The target is a type II toxin-antitoxin system RelE/ParE family toxin from Flavobacterium.

Target sequence: MRRIVFSGRSKFQLEQLLEYLEIRFSLSTRDKFIANFYKIIETIRLNPDTFPLSSRNKTRRCVISKQTTLYYKYNTQEVRLLSLFDTRQNPNKIKKDIK

Starting binder: MSKQERVLKRQVRHLKKDPKAAKGIKILFKLLTAEELKQLIDEAQRMAKKASPEDREILERLLVMLGRAYKKAQAEEEAAAQ

Folding the sequences together gives this model.
């Protein structure tokens, strides 16, 4: 069975997102996200081909919600979580407003 | 205050407010490595020695959850290393 490995980036992004959800919304919202995230991770562990390849070599893209996307890759031994992108943490909105 | 102490104080607060918080806490612990879990176990034991009776009871509940997650993480990491 493949082990799940967080990159430093993905671990940090998950921690930031969980804190954001708790503060901005509620503990219940954070816990619902965590429960869903865990189910998705287990789905990927069992069948890492479930989600489509992205433009990067061997990287797969899992859209968790309208706001949140998980990027991962895998080999025979592990599923490596590369990044967890959330549009609410996206600086591009601020850059657009400055122009 | 250590990162571990801050994390544990948050979980104690959540369990005081709502016993159903235990579900989310168990899932959070499943996402941690054996090393991260050991650090939380060590800190929870230190906190329990100084805690009020109420907080000590909650910390002991957290230690049960942490211990179960730790055993599982150890087994998975050992299997992956083979």
């Amino acid at each position: 069975m493949r082990r799940i490995v967080f990159s430093g980036r993905s671990k940090f992004q998950l921690e930031q997102l969980l804190e954001y959800l708790e503060i901005r919304f509620s503990l219940s919202t954070r816990d619902k996200f965590i429960a869903n995230f865990y189910k998705i991770i287990e789905t990927i562990r069992l069948n890492p081909d479930t989600f489509p390849l992205s433009s990067r070599n061997k990287t797969r893209r899992c859209v968790i919600s309208k706001q949140t996307t998980l990027y991962y890759k895998y080999n025979t031994q592990e599923v490596r979580l590369l990044s967890l992108f959330d549009t609410r943490q996206n600086p591009n909105k601020i850059k657009k407003d400055i122009k | 205050m250590s990162k571990q102490e801050r994390v544990l104080k948050r979980q104690v607060r959540h369990l005081k407010k709502d016993p159903k918080a235990a579900k989310g806490i168990k899932i959070l612990f499943k996402l941690l490595t054996a090393e991260e879990l050991k650090q939380l176990i060590d800190e929870a034991q230190r906190m329990a020695k100084k805690a009020s009776p109420e907080d000590r009871e909650i910390l002991e509940r957290l230690l049960v959850m942490l211990g179960r997650a730790y055993k599982k993480a150890q087994a998975e990491e050992e299997a992956a290393a083979q």

Every structure and outcome here is a computed prediction, with no lab measurement behind it.

## Design 1: I27V

I27V shortens a residue in the binder's second helix that rests against the target's I34, A35 and Y38. Predicted affinity falls. Valine still reaches I34 and Y38 but loses A35, suggesting that isoleucine's extra carbon helps fill this hydrophobic patch.

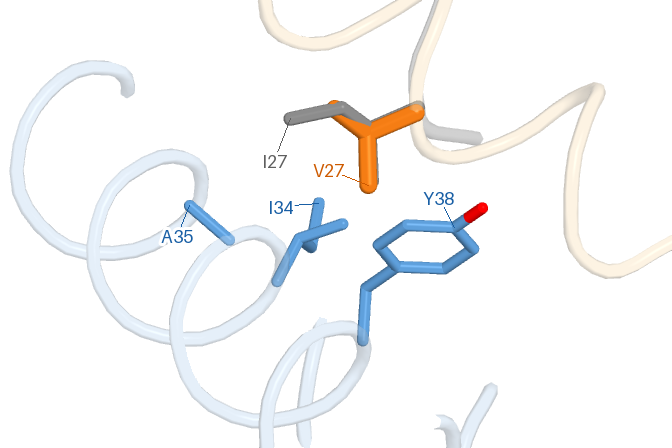
I27V beside the target's I34, A35 and Y38, with the old side chain in gray, the new one in orange and target residues in blue. In every panel, a dashed line is a polar contact in that particular model; the discussion ignores those that don't recur across predictions.

## Design 2: A21L/L31I/E77F

In the starting binder, L31 nestles among the target's F6, I34, F37 and Y38, while A21 grazes target L27 and D31, and E77 grazes target R3. Together, A21L/L31I/E77F is predicted to be severely damaging, leaving no reliable binding mode. Isoleucine branches near the backbone and may fit the aromatic cluster poorly, though either other mutation could be responsible.

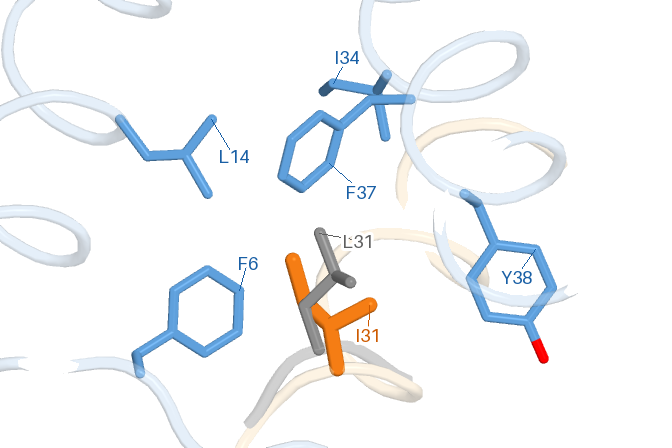
L31I overlaid on the earlier pose, with target F6, L14, I34, F37 and Y38.

## Design 3: K17Q/E60K

K17Q/E60K changes residues in the binder's first and fourth helices, neither in steady contact with the target. The result is expected to be a stronger binder and becomes the running best. Q17 brushes the target's L27, K60 stays out of contact, and binder R10 gains a salt bridge to target E22. The benefit may be indirect, and cannot be assigned to either mutation.

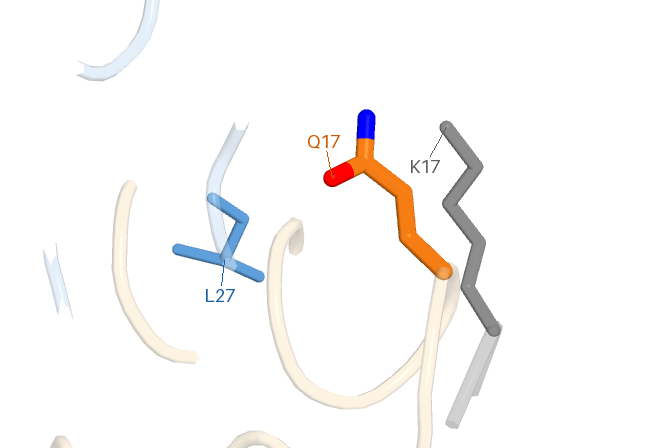
K17Q next to the target's L27.

## Design 4: Q17E/I27F

Q17E/I27F puts a negative charge where the binder skims target L27, and a ring where it meets target I34, A35 and Y38. Predicted affinity drops sharply, and no dependable pose emerges. Phenylalanine may crowd the target helix, or glutamate may be unwelcome beside a leucine.

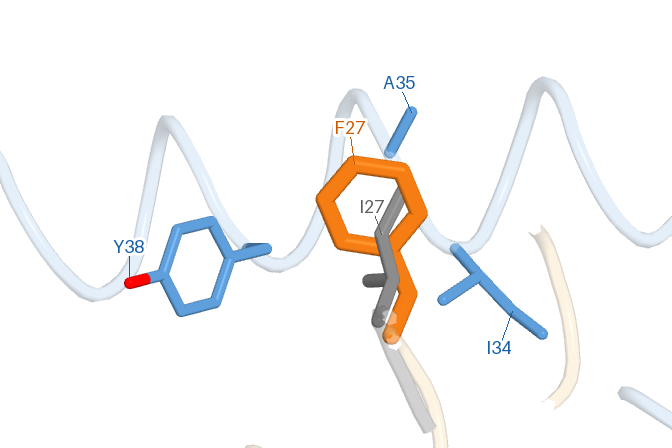
I27F with target I34, A35 and Y38.

## Design 5: R10L/G24A/L31V

In the running best, R10 pairs with the target's E22, G24 lies lightly against its D31, and L31 leans on its F37. R10L/G24A/L31V is predicted to destabilize the complex greatly, with no convincing pose left. Losing a salt bridge while shortening a hydrophobic contact is a plausible cause, and any effect of the alanine is masked.

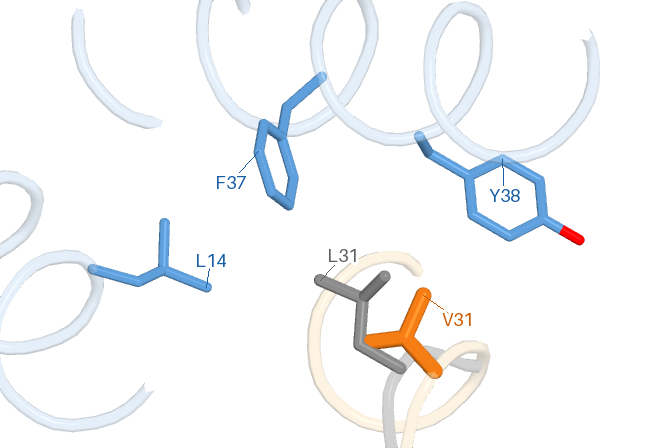
L31V superimposed on the earlier pose, near target L14, F37 and Y38.

## Design 6: R10E/I27Y

R10E/I27Y reverses the charge facing target E22 and replaces the isoleucine lying on target I34, A35 and Y38. This is expected to be a much weaker binder, and its placement is uncertain. Glutamate could repel E22, and tyrosine, like phenylalanine before it, may be too bulky.

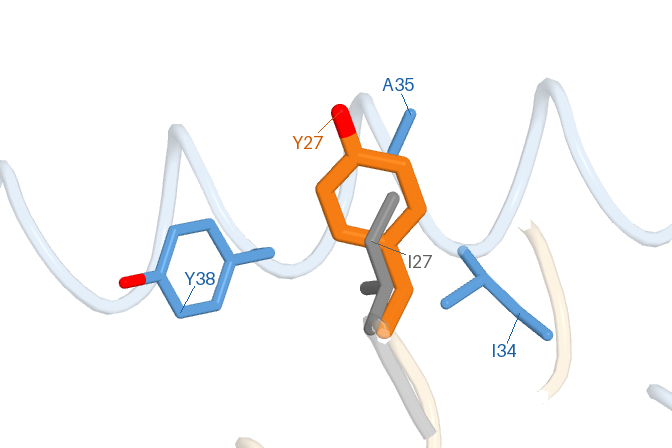
I27Y with target I34, A35 and Y38.

## Design 7: L28T/L32Q

L28T/L32Q makes two binder leucines polar: L28 contacts the target's I34, and L32, in a loop, just reaches its K11. Predicted affinity falls. T28 only skims target R30 and I34, Q32 keeps the faint K11 contact, and binder R10 loses its salt bridge to E22. Poorer hydrophobic packing at position 28 probably contributes.

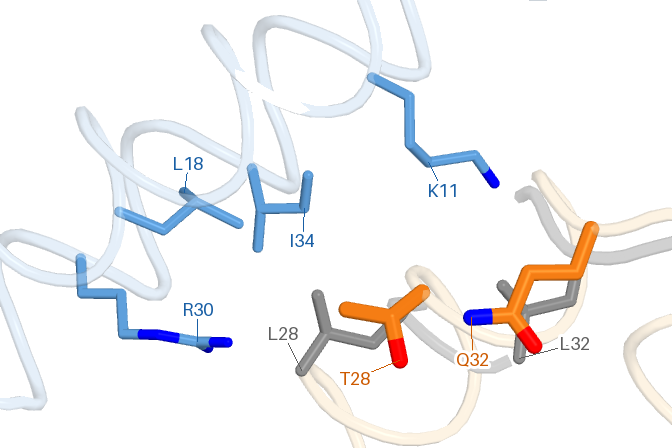
L28T and L32Q among target K11, L18, R30 and I34.

## Design 8: L31F

L31F enlarges the binder leucine that sits against target F37. The mutation is predicted to be advantageous and joins K17Q/E60K in the running best.

The ring contacts the target's F6, F37, Y38 and I41, apparently filling this largely aromatic pocket better than leucine. Elsewhere, binder H14 settles against target R30, binder L28 reaches target L18, and binder K30 hydrogen-bonds to target Y38. The salt bridges from binder K3 and R10 to target E15 and E22 disappear, so the improved packing seems to outweigh them.

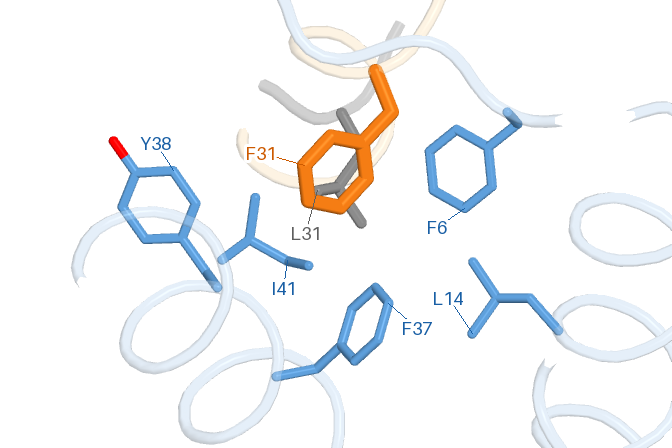
L31F surrounded by target F6, L14, F37, Y38 and I41.

## Design 9: Q17K/F31M/I58L

Binder Q17 now rests on target L27, F31 occupies the aromatic pocket, and I58 has no lasting target contact. Q17K/F31M/I58L is expected to give a far weaker binder. K17 leaves L27, and M31 keeps the target's F6, F37 and Y38 but misses I41. The binder's L28 also loses target L18, and its K30 loses the hydrogen bond to Y38. Flexible methionine may brace this region less well than a ring, although it is not tested alone.

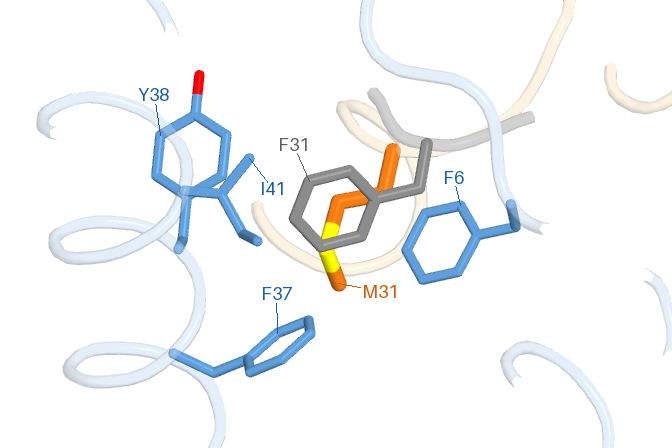
F31M with target F6, F37, Y38 and I41.

## Design 10: H14R/F31L/R46K

H14R/F31L/R46K alters the binder's pocket phenylalanine, the noncontacting R46, and H14, which hydrogen-bonds to target E22 and lies against target L27 and R30. The combination is predicted to be highly damaging. The binder adopts another pose, with R14 forming salt bridges to target E15 and E19, and L31 meeting target Y20, R24 and Q89. Since leucine supported the original pose earlier, H14R is a reasonable suspect for the move.

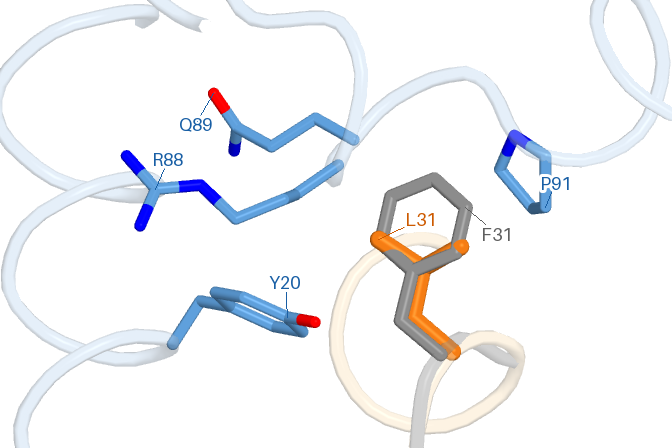
F31L with the old binder laid onto the new pose, beside target Y20, R88, Q89 and P91.

## Design 11: G24M

G24M adds a side chain where the binder's second helix only grazes target D31 and I34. It is predicted to be tolerated, with about the same affinity, and is not carried forward.

Methionine packs against both residues, binder K3 regains target E15, and binder F31 picks up target K11 and L14. However, the binder's H14, L28 and F31 lose the target's R30, L18 and I41, respectively. Gains and losses appear to cancel.

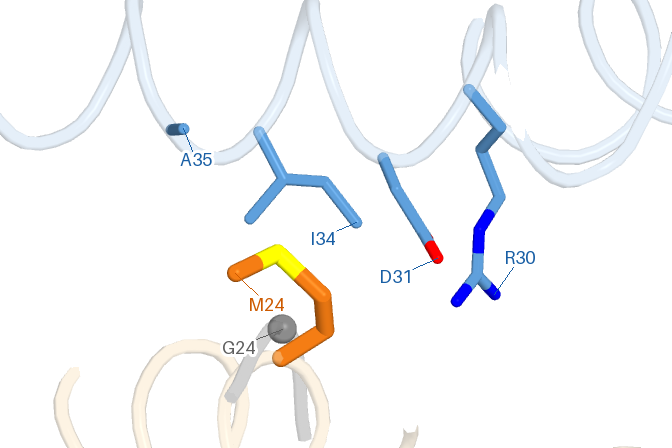
G24M near target R30, D31, I34 and A35.

## Design 12: D18E/K30N/E36V

Binder D18 brushes target L27 from a loop, K30 both packs against and hydrogen-bonds to target Y38, and E36 pairs with target K11. With D18E/K30N/E36V, predicted affinity plunges and no trustworthy pose remains. Asparagine lacks lysine's reach and valine cannot form a salt bridge, so both contacts may be lost at once.

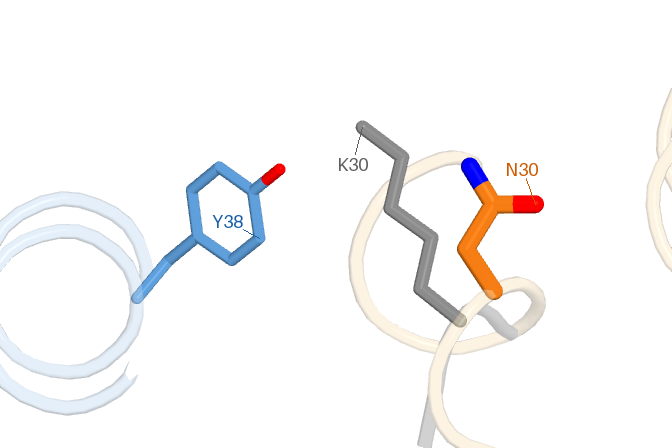
K30N placed on the earlier pose, beside target Y38.

## Design 13: R10W/I27V

R10W/I27V changes an arginine now only just touching target R30, along with the isoleucine on target I34, A35 and Y38. The pair is predicted to destabilize the complex severely, and the binder finds no clear position. Valine was already unfavorable alone, and a bulky tryptophan may add to the cost, though R10's slight contact explains little.

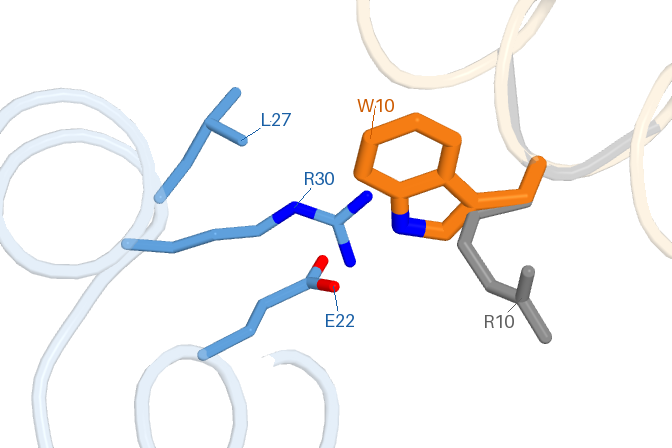
R10W overlaid on the earlier pose, with target E22, L27 and R30.

## Design 14: R13Y/K30V/F31R

The binder's R13 forms a salt bridge with target E22, its K30 holds target Y38, and its F31 fills the pocket. R13Y/K30V/F31R is expected to be a much weaker binder. In the altered pose, Y13 and V30 have no steady partners, while R31 meets target Y20 and the backbone around R24 and R88. Burying a charge in the hydrophobic pocket would be costly, which may help explain the shift.

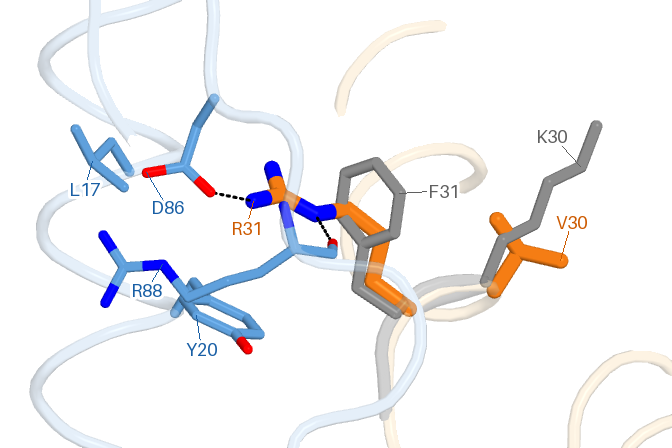
F31R and K30V with the old binder laid onto the new pose, near target L17, Y20, D86 and R88.

## Design 15: Q17R/L28N/E36P

Q17R/L28N/E36P replaces binder residues touching, in order, the target's L27, its L18 and I34, and its K11. Predicted affinity falls steeply. The binder relocates: R17 has no stable contact, N28 meets target Q16 and Q89, and P36 skims target I23. Asparagine is a poor match for the original hydrophobic surface, and proline removes a salt bridge and may disturb the third helix.

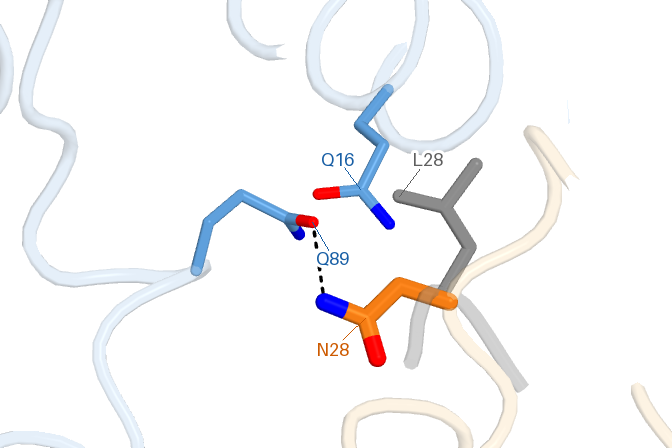
L28N with the old binder laid onto the new pose, beside target Q16 and Q89.

## Design 16: A21S/G24A/L62I

Binder A21 lightly touches target L27 and D31, G24 does the same with target D31 and I34, and L62 makes no steady contact. A21S/G24A/L62I is predicted to stabilize the complex substantially and becomes the running best.

S21 hydrogen-bonds to D31, A24 packs against D31 and I34, and I62 remains out of contact. These small side chains seem to fit the close approach between helices, and alanine also favors a helix more than glycine does, but no mutation is isolated. The gain comes despite binder K30 losing its hydrogen bond to target Y38 and binder F31 losing target I41.

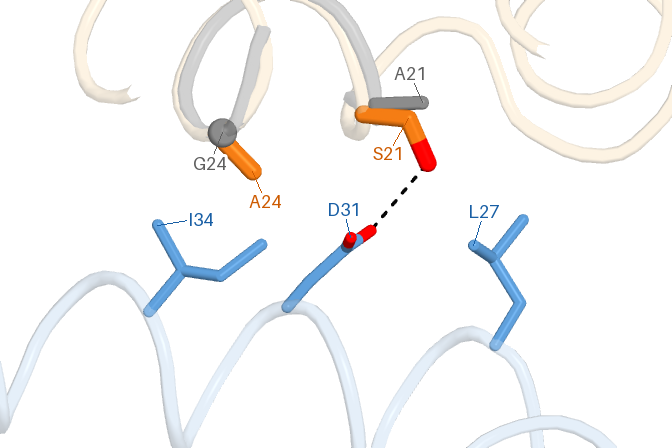
G24A and A21S facing target L27, D31 and I34.

## Design 17: L28H/K30R/E36Y

L28H/K30R/E36Y changes the binder's contacts with target L18 and I34, with Y38, and with K11, respectively. It is predicted to be very damaging. H28 hydrogen-bonds to Y38 instead, while R30 and Y36 lack steady partners. Binder I27 loses target I34, and binder F31 trades target F6 for I4. The new hydrogen bond apparently cannot replace the lost packing and salt bridge.

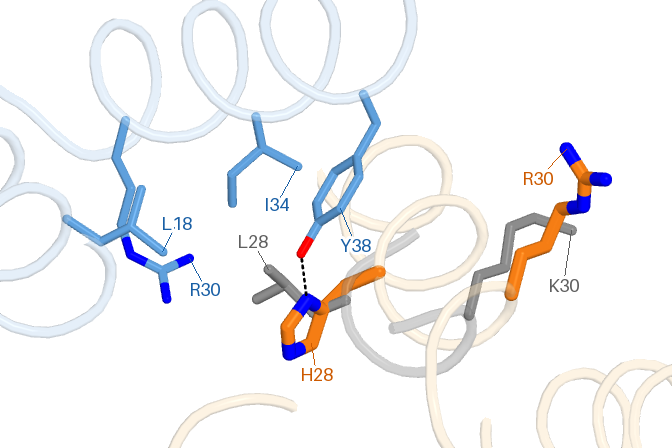
L28H and K30R with target L18, R30, I34 and Y38.

## Design 18: A24W/K30L/E36S

Binder A24 fits against target D31 and I34, K30 lies on target Y38, and E36 pairs with target K11. A24W/K30L/E36S is expected to yield a far weaker binder, with no credible pose. Position 24 accommodated flexible methionine, but rigid tryptophan may be too much, and the other mutations could also cost contacts.

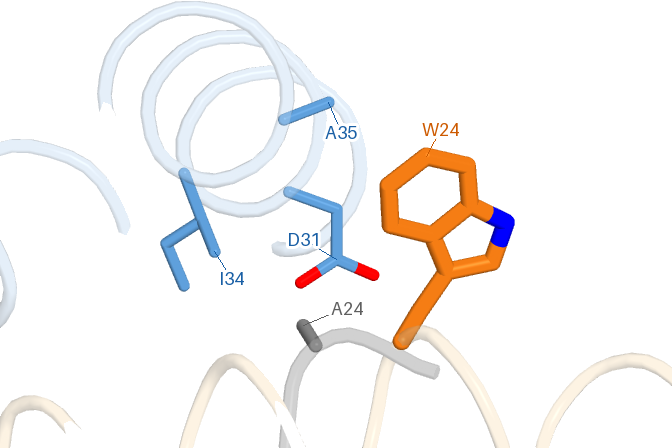
A24W beside target D31, I34 and A35.

## What this target wants

The best overall is design 16, which carries K17Q/A21S/G24A/L31F/E60K/L62I. It has a confidently modelled interface and is predicted to bind far more strongly than the starting binder.

Final binder: MSKQERVLKRQVRHLKQDPKSAKAIKILFKFLTAEELKQLIDEAQRMAKKASPEDREILKRILVMLGRAYKKAQAEEEAAAQ

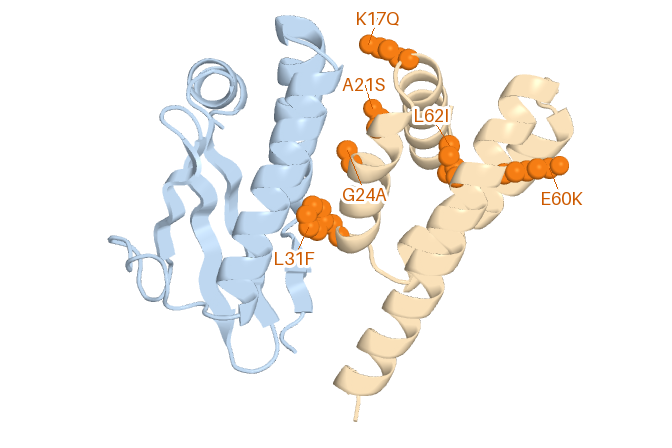
The final complex, with the target in pale blue, the binder in pale orange and side chains that differ from the start as orange spheres.

The predictions favor a hydrophobic face on the binder's second helix: phenylalanine at 31 against target F6, F37 and Y38, isoleucine at 27 against target I34, A35 and Y38, and leucine at 28 against target L18 and I34. Single mutations support the first two choices. Near target D31, they favor a small hydrogen-bonding residue at 21 and alanine at 24, as in the best design.

Around this core, the favored binder keeps H14 and Q17 on target L27, and K30 along target Y38. Its R13 and H14 engage target E22, while its K3 and E36 form salt bridges with target E15 and K11.

The predictions argue against shortening binder position 27. More tentatively, because these mutations came in groups, they disfavor aromatic rings at 24 or 27, polar residues at 28, a charged or smaller side chain at 31, and removing the negative charge at 36.